# Designing an antibody Fv against YdgT

The target is the transcription modulator YdgT from Enterobacteriaceae.

Target sequence: MTVLDYLLKFRKISSLESLEKLFDHLNYSLTDTQEIVNMHRAADHRRAELVSGGKLFDVGQVPKSVWRFVQ

Starting Fv, numbered sequentially along each chain: VH: QVQLVQSGAEVKKPGASVKVSCKASGYTSTKYAMHWVRQAPGQGLEWMGTILFLLGVTNYAQKFQGRVSMTRDTSTSTVYMELSSLRYEDTAVYYCARDKGGRSLFAPWYGVTVFHYWGQGTLVTVSS VL: QSVLTQPASVSGSPGQSITISCTGTSSEVSDDDFVSWYQQHPGKAPKLMIYEVSERASGVSSRFSGSKSGNTASLTISGLQAEDEADYYCFSNLSPDRLVFGGGTKLTVL

Co-folded model of the target and the binder:
Amino acid sequence: MTVLDYLLKFRKISSLESLEKLFDHLNYSLTDTQEIVNMHRAADHRRAELVSGGKLFDVGQVPKSVWRFVQ
Amino acid sequence: QVQLVQSGAEVKKPGASVKVSCKASGYTSTKYAMHWVRQAPGQGLEWMGTILFLLGVTNYAQKFQGRVSMTRDTSTSTVYMELSSLRYEDTAVYYCARDKGGRSLFAPWYGVTVFHYWGQGTLVTVSS
Amino acid sequence: QSVLTQPASVSGSPGQSITISCTGTSSEVSDDDFVSWYQQHPGKAPKLMIYEVSERASGVSSRFSGSKSGNTASLTISGLQAEDEADYYCFSNLSPDRLVFGGGTKLTVL
Repeated sequence: MTVLDYLLKFRKISSLESLEKLFDHLNYSLTDTQEIVNMHRAADHRRAELVSGGKLFDVGQVPKSVWRFVQ
Repeated sequence: QVQLVQSGAEVKKPGASVKVSCKASGYTSTKYAMHWVRQAPGQGLEWMGTILFLLGVTNYAQKFQGRVSMTRDTSTSTVYMELSSLRYEDTAVYYCARDKGGRSLFAPWYGVTVFHYWGQGTLVTVSS
Repeated sequence: QSVLTQPASVSGSPGQSITISCTGTSSEVSDDDFVSWYQQHPGKAPKLMIYEVSERASGVSSRFSGSKSGNTASLTISGLQAEDEADYYCFSNLSPDRLVFGGGTKLTVL
């Protein structure tokens, strides 16, 4: 699965708490290195969207000013 | 607080390779970016590349593509930078530097980069 | 040449204020590009002074301040002291694979 494929899965979630539960499950169950990297990248992107009040950004288009608030 | 301790000075011949280590100590997250920055004698600071420590994902400056390799060992909290096909102009002090770390793996990479902690530097001299 | 342009040197007398500029081009540097400043004494590693344009690093004197206007970031040092004599570098990451230092400014305290 690509970064975008994982992002679309995470976009079904509207809270950071629910996002972290799905992330933890995927992080435990995935074994392929590239899948893990893609999943982590998508999860961080979705964290950035959620801290922006749910605003959607295209992959690679999250501003640096938003990343300052990703905890 | 984080301390970064680098391996000792090296003398190499042109065409050789060098591998510099940077060991982190102190309490820290594993979700941080380690950078390598060099400084030729009498010159300014030059970024070479970045490694995201947890998963070992790398980005290299275009100038060093094909000659630089960055790796890490999670069991020893150590990052390595290897520079191959050495030239006389590669004579420099090589620094490792990193951010504070956090909960996001990719925020250090896509966000605002800040070098909070610096190693002491490693002098690499390339001479015949 | 660096995308971030600094004066090669600046000087001031003890007790005075000085400002070091760091200018990027509008095509290379945007409002979303943040600047940090590093001090380097001879033979020492750089030390973070200012990050995110204007935030002082822990333990840095309030004599150091940062600002940005348009494509120009500025480091201001008030009440100059002899120990402020050092090289100063601005820095910004323009993209994940393009991290840029300014050329450096040597500060002399006369």

All structures and outcomes here come from computation, and none has been measured in an experiment.

## 1. Light F34R

Light F34, in CDR-L1, rests against target K64, S65 and R68. How does arginine fare in its place?

Result: The mutant is far less likely to bind, by the model, so the starting Fv remains the working design. No reliable pose emerges. Losing the ring and adding a positive charge beside two basic residues probably both hurt.

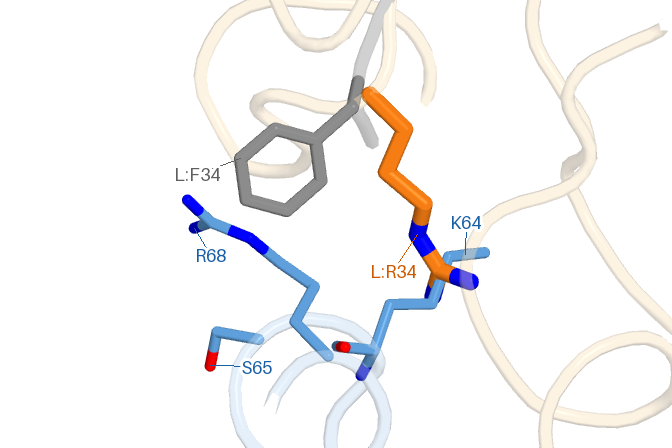
Light F34R is laid onto the earlier pose beside target K64, S65 and R68, with the old side chain gray, the new one orange and target residues blue. Dashes in these pictures mark polar contacts in a single prediction; the discussion ignores those that don't recur across predictions.

## 2. Heavy Y110L

In CDR-H3, heavy Y110 lies against target R41 and W67 and hydrogen-bonds to R41. What does leucine do here?

Result: The two designs are about level by the score, and the substitution is not kept. Leucine retains only the W67 contact, while light D32 gains a backbone hydrogen bond to target K64 and some nearby packing is lost. The tyrosine's bond to R41 appears dispensable.

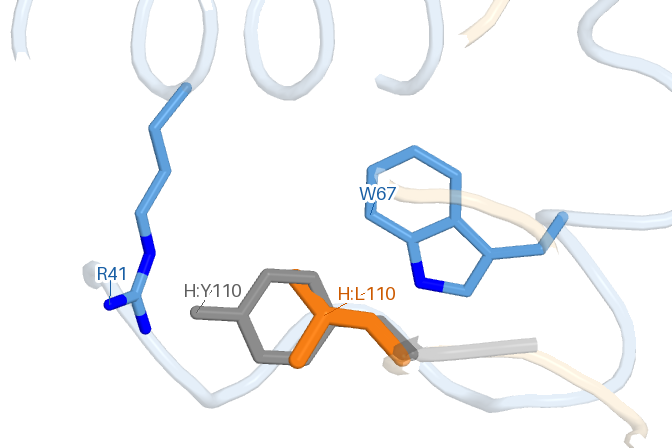
Heavy Y110L is shown with target R41 and W67.

## 3. Light F34S

What if the light F34 ring, which meets target K64, S65 and R68, gives way to a small, polar serine?

Result: By the score, this mutant is inferior, and phenylalanine stays. Serine hydrogen-bonds to K64 but supplies none of the ring's packing. Light D32 gains a salt bridge to target K64 while losing its hold on P63 and the K64 backbone. The new polar contacts apparently cannot replace a broad aromatic surface.

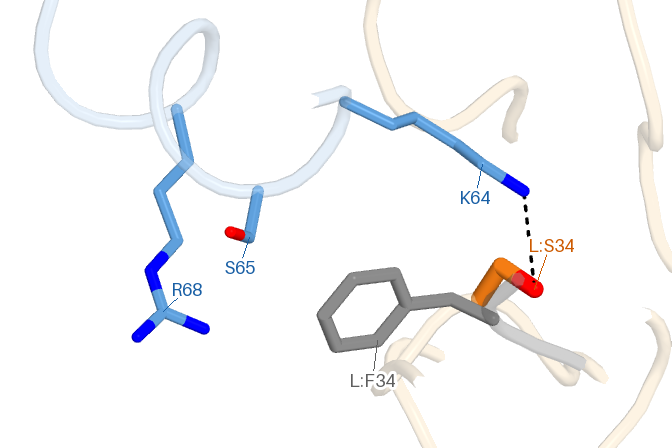
Light F34S appears beside target K64, S65 and R68.

## 4. Light D33E

Light D33, in CDR-L1, forms a salt bridge with target K64. Does a longer acid make a difference?

Result: The model finds the mutant about as likely to bind, and the working design is unchanged. Glutamate preserves the bridge, although light N93 loses its packing against K64. The flexible lysine can probably reach either acid.

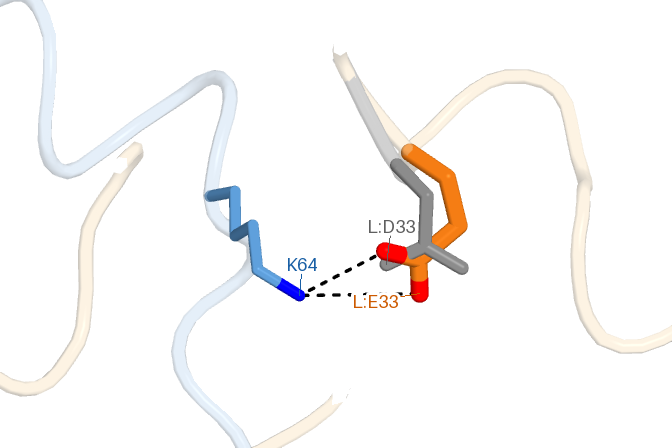
Light D33E is drawn with target K64.

## 5. Heavy L52I

Heavy L52, in CDR-H2, has no consistent contact with the target. What follows from changing it to isoleucine?

Result: The mutant is superior by the score and becomes the working design. I52 makes no consistent contact either, but heavy R103 gains a salt bridge with target E20 and comes close to the like-charged R47. Heavy L55, L105 and V112 each lose some packing. Isoleucine may shift the neighboring loops, though its own contacts offer no explanation.

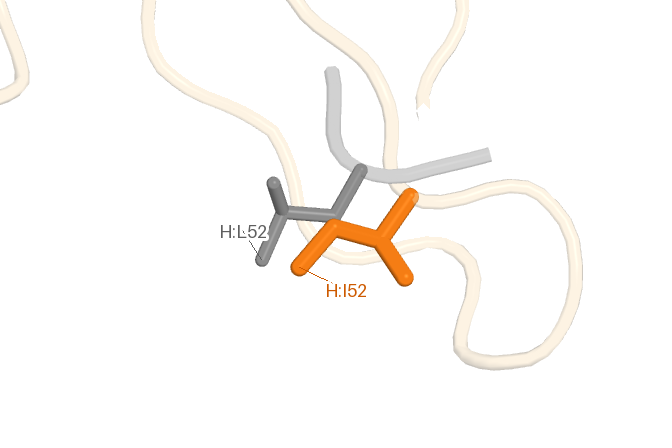
Heavy L52I is shown with no target residue near enough to draw.

## 6. Heavy F106N

Heavy F106, in CDR-H3, sits against target H40, R41 and D44, and its backbone hydrogen-bonds to D44. How does asparagine compare?

Result: Binding becomes far less likely, by the model, and the substitution is dropped. The mutant cannot be placed on the target with confidence. A short amide presumably cannot cover this stretch of helix as the ring does.

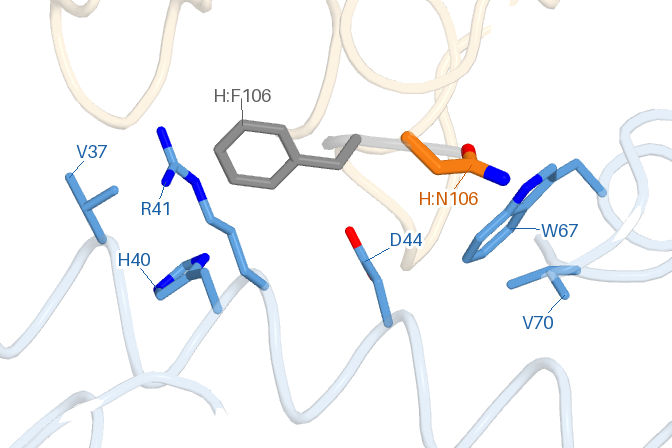
Heavy F106N is shown among target residues including H40, R41 and D44.

## 7. Light N93D

The backbone of light N93, in CDR-L3, hydrogen-bonds to target K64. What is the effect of a negative charge here?

Result: The mutant is far inferior by the score and is set aside. The backbone bond survives, but no salt bridge to K64 forms. Heavy L55 and V57 lose contact with target H40 and V37, respectively, while heavy F106 and Y110 gain contacts. Another acid near the acidic CDR-L1 may disturb the fit, but the cause is uncertain.

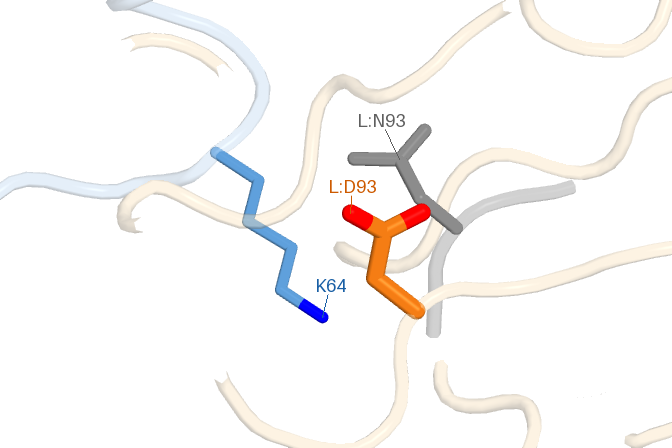
Light N93D appears with target K64.

## 8. Heavy G111N

Heavy G111, in CDR-H3, only grazes target K64 and W67. What happens when it acquires an asparagine side chain?

Result: By the model, the mutant is less likely to bind, so glycine remains. Asparagine touches the same residues just as faintly. Heavy A107 gains a backbone hydrogen bond to target D44, and heavy Y110 loses its bond to target R41. Since heavy Y110L gives up that bond without penalty, an altered loop shape is the likelier cause.

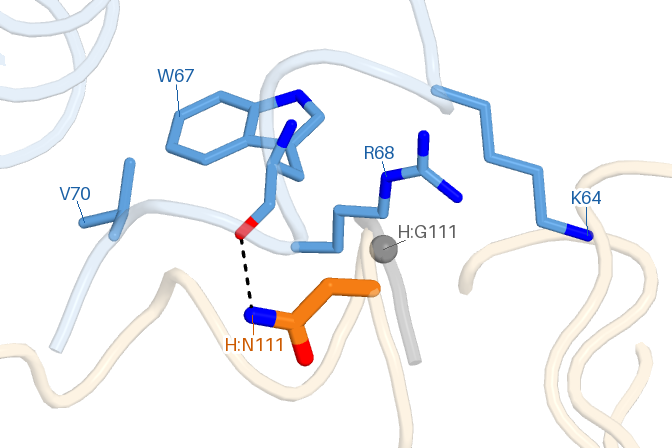
Heavy G111N is drawn near target K64, W67, R68 and V70.

## 9. Heavy F106R

The ring of heavy F106 covers target H40, R41 and D44. How does a long, positively charged arginine perform there?

Result: It is far inferior by the score and is not carried forward. No trustworthy pose is found. Arginine could in principle pair with D44, but it would also sit near R41, and it probably lacks the nonpolar face this patch favors.

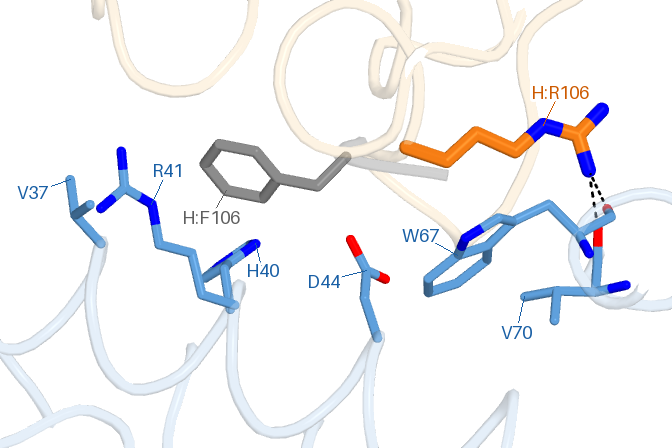
Heavy F106R appears with target residues including H40, R41 and D44.

## 10. Heavy S104A

In the working design, heavy S104 of CDR-H3 touches target V70 and Q71 and hydrogen-bonds to D44 and the Q71 backbone. What comes of removing its hydroxyl?

Result: The mutant is more likely to bind, by the model, making heavy L52I+S104A the working design. Alanine keeps only the backbone-to-backbone bond with Q71. Elsewhere, light D32 gains contact with target P63 and K64, including a hydrogen bond to the K64 backbone. The smaller side chain may let the whole Fv settle more favorably.

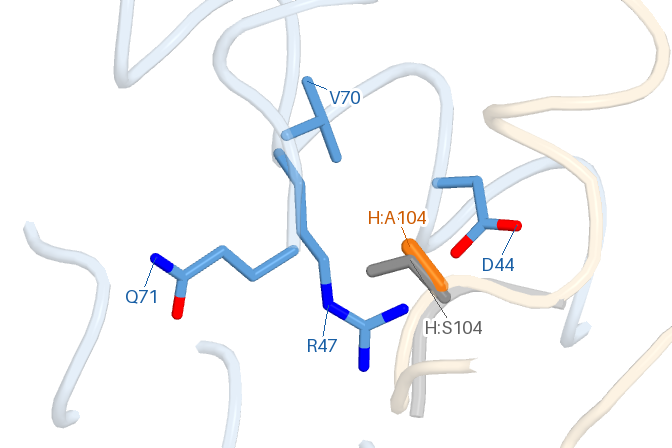
Heavy S104A is shown with target D44, R47, V70 and Q71.

## 11. Heavy R103H

Heavy R103, in CDR-H3, now lies along target E20, F23 and R47 and forms salt bridges with E20 and D24. What changes with histidine?

Result: The score rates this mutant far inferior, and arginine is retained. Histidine loses all those contacts and merely brushes target V70 and Q71. It is probably too short, and too seldom charged, to engage the acidic patch.

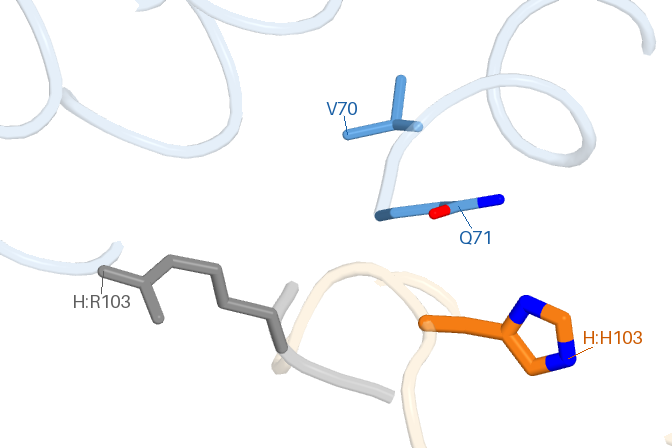
Heavy R103H is shown near target V70 and Q71, with the old binder laid onto the new pose.

## 12. Light R98N

Light R98, in CDR-L3, makes no lasting contact with the target. Does replacing it with asparagine matter?

Result: The model makes the mutant less likely to bind, so the working design stands. Asparagine also has no lasting target contact, and the rest of the interface is unchanged. The contacts leave this outcome unexplained.

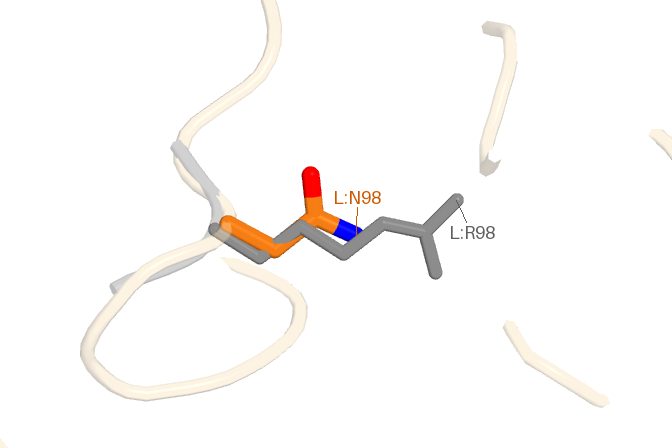
Light R98N appears without target residues, none being close enough to draw.

## 13. Heavy F106Q

Heavy F106 still presses on target H40, R41 and D44, with its backbone bonded to D44. How does glutamine, a medium-length neutral residue, do?

Result: This mutant is far less likely to bind, by the model, and is discarded. Glutamine scarcely reaches H40, and the D44 bond is gone. Some packing appears elsewhere, but heavy V57 loses target V37 and heavy A104 loses its bond to target Q71. Together with asparagine and arginine, this suggests a need for hydrophobic bulk.

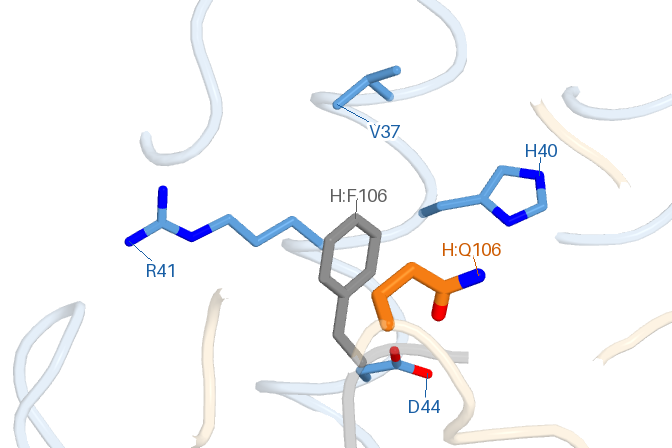
Heavy F106Q is drawn beside target V37, H40, R41 and D44.

## 14. Light N93W

Light N93 holds target K64 through a backbone hydrogen bond. What does a bulky tryptophan bring?

Result: By the score it is far inferior, and asparagine stays. Tryptophan leans on K64 but loses the hydrogen bond. CDR-H3 also rearranges its contacts: heavy A104 trades its bond to target Q71 for contact with W67 and V70, and heavy F106 loses packing against target D44. The large ring may push the Fv out of register.

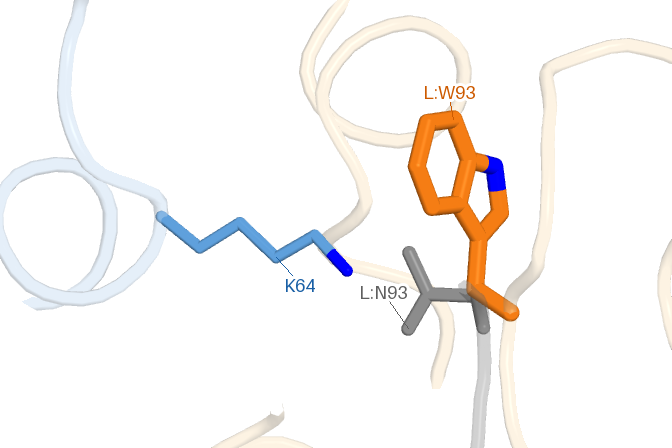
Light N93W is shown next to target K64.

## 15. Light D32S

Light D32, in CDR-L1, touches target P63 and K64 and hydrogen-bonds to the backbone of K64 and S65. How does serine compare?

Result: The mutant is much less likely to bind, by the model, and is not adopted. Serine hardly meets K64, and the backbone bonds vanish. Light D33 switches its salt bridge from target K64 to R68. Aspartate probably caps the exposed backbone amides at the start of this helix, which the shorter, neutral serine fails to do.

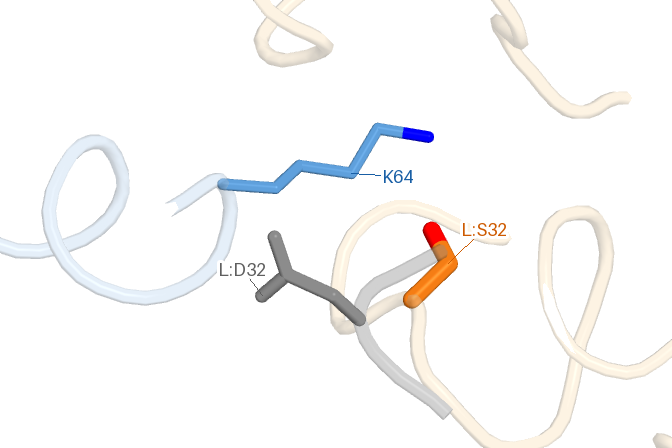
Light D32S appears with target K64, the old binder laid onto the new pose.

## 16. Heavy V57L

Heavy V57, in CDR-H2, makes a hydrophobic contact with target V37. What does the slightly larger leucine do?

Result: It proves far inferior by the score, so valine is kept. Leucine still touches V37, but heavy A104 loses its backbone bond to target Q71, and heavy K31 approaches the like-charged target R47. The added bulk may tilt the Fv, with effects well beyond this position.

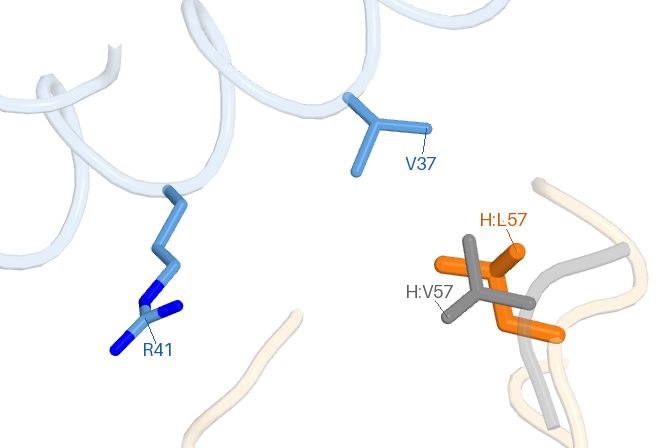
Heavy V57L is drawn with target V37 and R41.

## 17. Heavy G102R

Heavy G102, in CDR-H3, has only a glancing contact with target Q71. What happens with arginine here?

Result: The mutant is superior by the score, and the substitution joins the working design. Arginine hydrogen-bonds to the backbone of target W67 and V70 and lies against Q71. Heavy R103 loses its salt bridge to target D24 but also escapes the like charge of R47. The new side chain probably helps by reaching free carbonyls at the end of the helix.

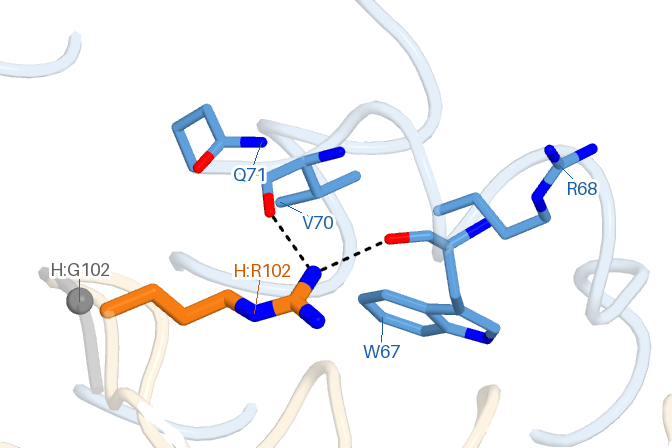
Heavy G102R is shown with target W67, R68, V70 and Q71.

## The best design and what YdgT favors

The best design carries heavy L52I+G102R+S104A. By the model, it is far more likely to bind than the starting Fv, and its interface is predicted with confidence.

Final sequence: VH: QVQLVQSGAEVKKPGASVKVSCKASGYTSTKYAMHWVRQAPGQGLEWMGTIIFLLGVTNYAQKFQGRVSMTRDTSTSTVYMELSSLRYEDTAVYYCARDKGRRALFAPWYGVTVFHYWGQGTLVTVSS VL: QSVLTQPASVSGSPGQSITISCTGTSSEVSDDDFVSWYQQHPGKAPKLMIYEVSERASGVSSRFSGSKSGNTASLTISGLQAEDEADYYCFSNLSPDRLVFGGGTKLTVL

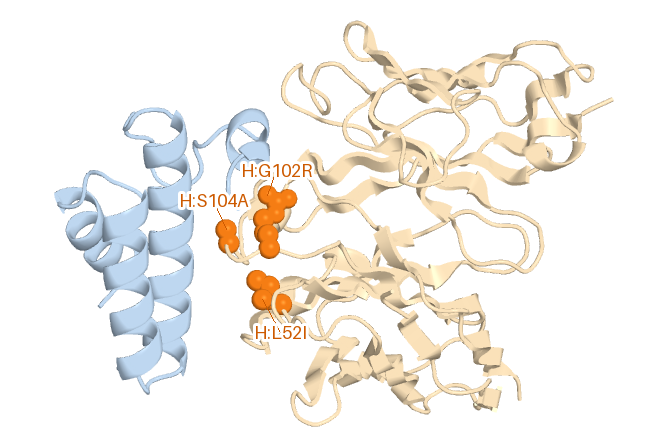
The whole final complex shows the target in pale blue and the binder in pale orange, with side chains that differ from the start as orange spheres.

The predictions favor an interface built around CDR-H3. Heavy 106 needs a large hydrophobic side chain such as phenylalanine against target H40, R41 and D44. Arginine suits both heavy 103, where it pairs with target E20, and heavy 102, where it reaches the target's C-terminal backbone. Small residues are preferred nearby, with alanine at heavy 104 and glycine at heavy 111. In CDR-H2, heavy 57 favors a compact valine against target V37, and isoleucine at heavy 52 seems to help indirectly.

Around target K64, S65 and R68, the predictions favor aspartate at light 32, either acid at light 33, an aromatic ring at light 34 and asparagine at light 93. They argue against polar or charged replacements for heavy F106 or light F34, shorter residues at heavy 103 or light 32, extra bulk at heavy 57, and an acid or large ring at light 93. Light R98 is also favored over asparagine, despite having no lasting contact with the target.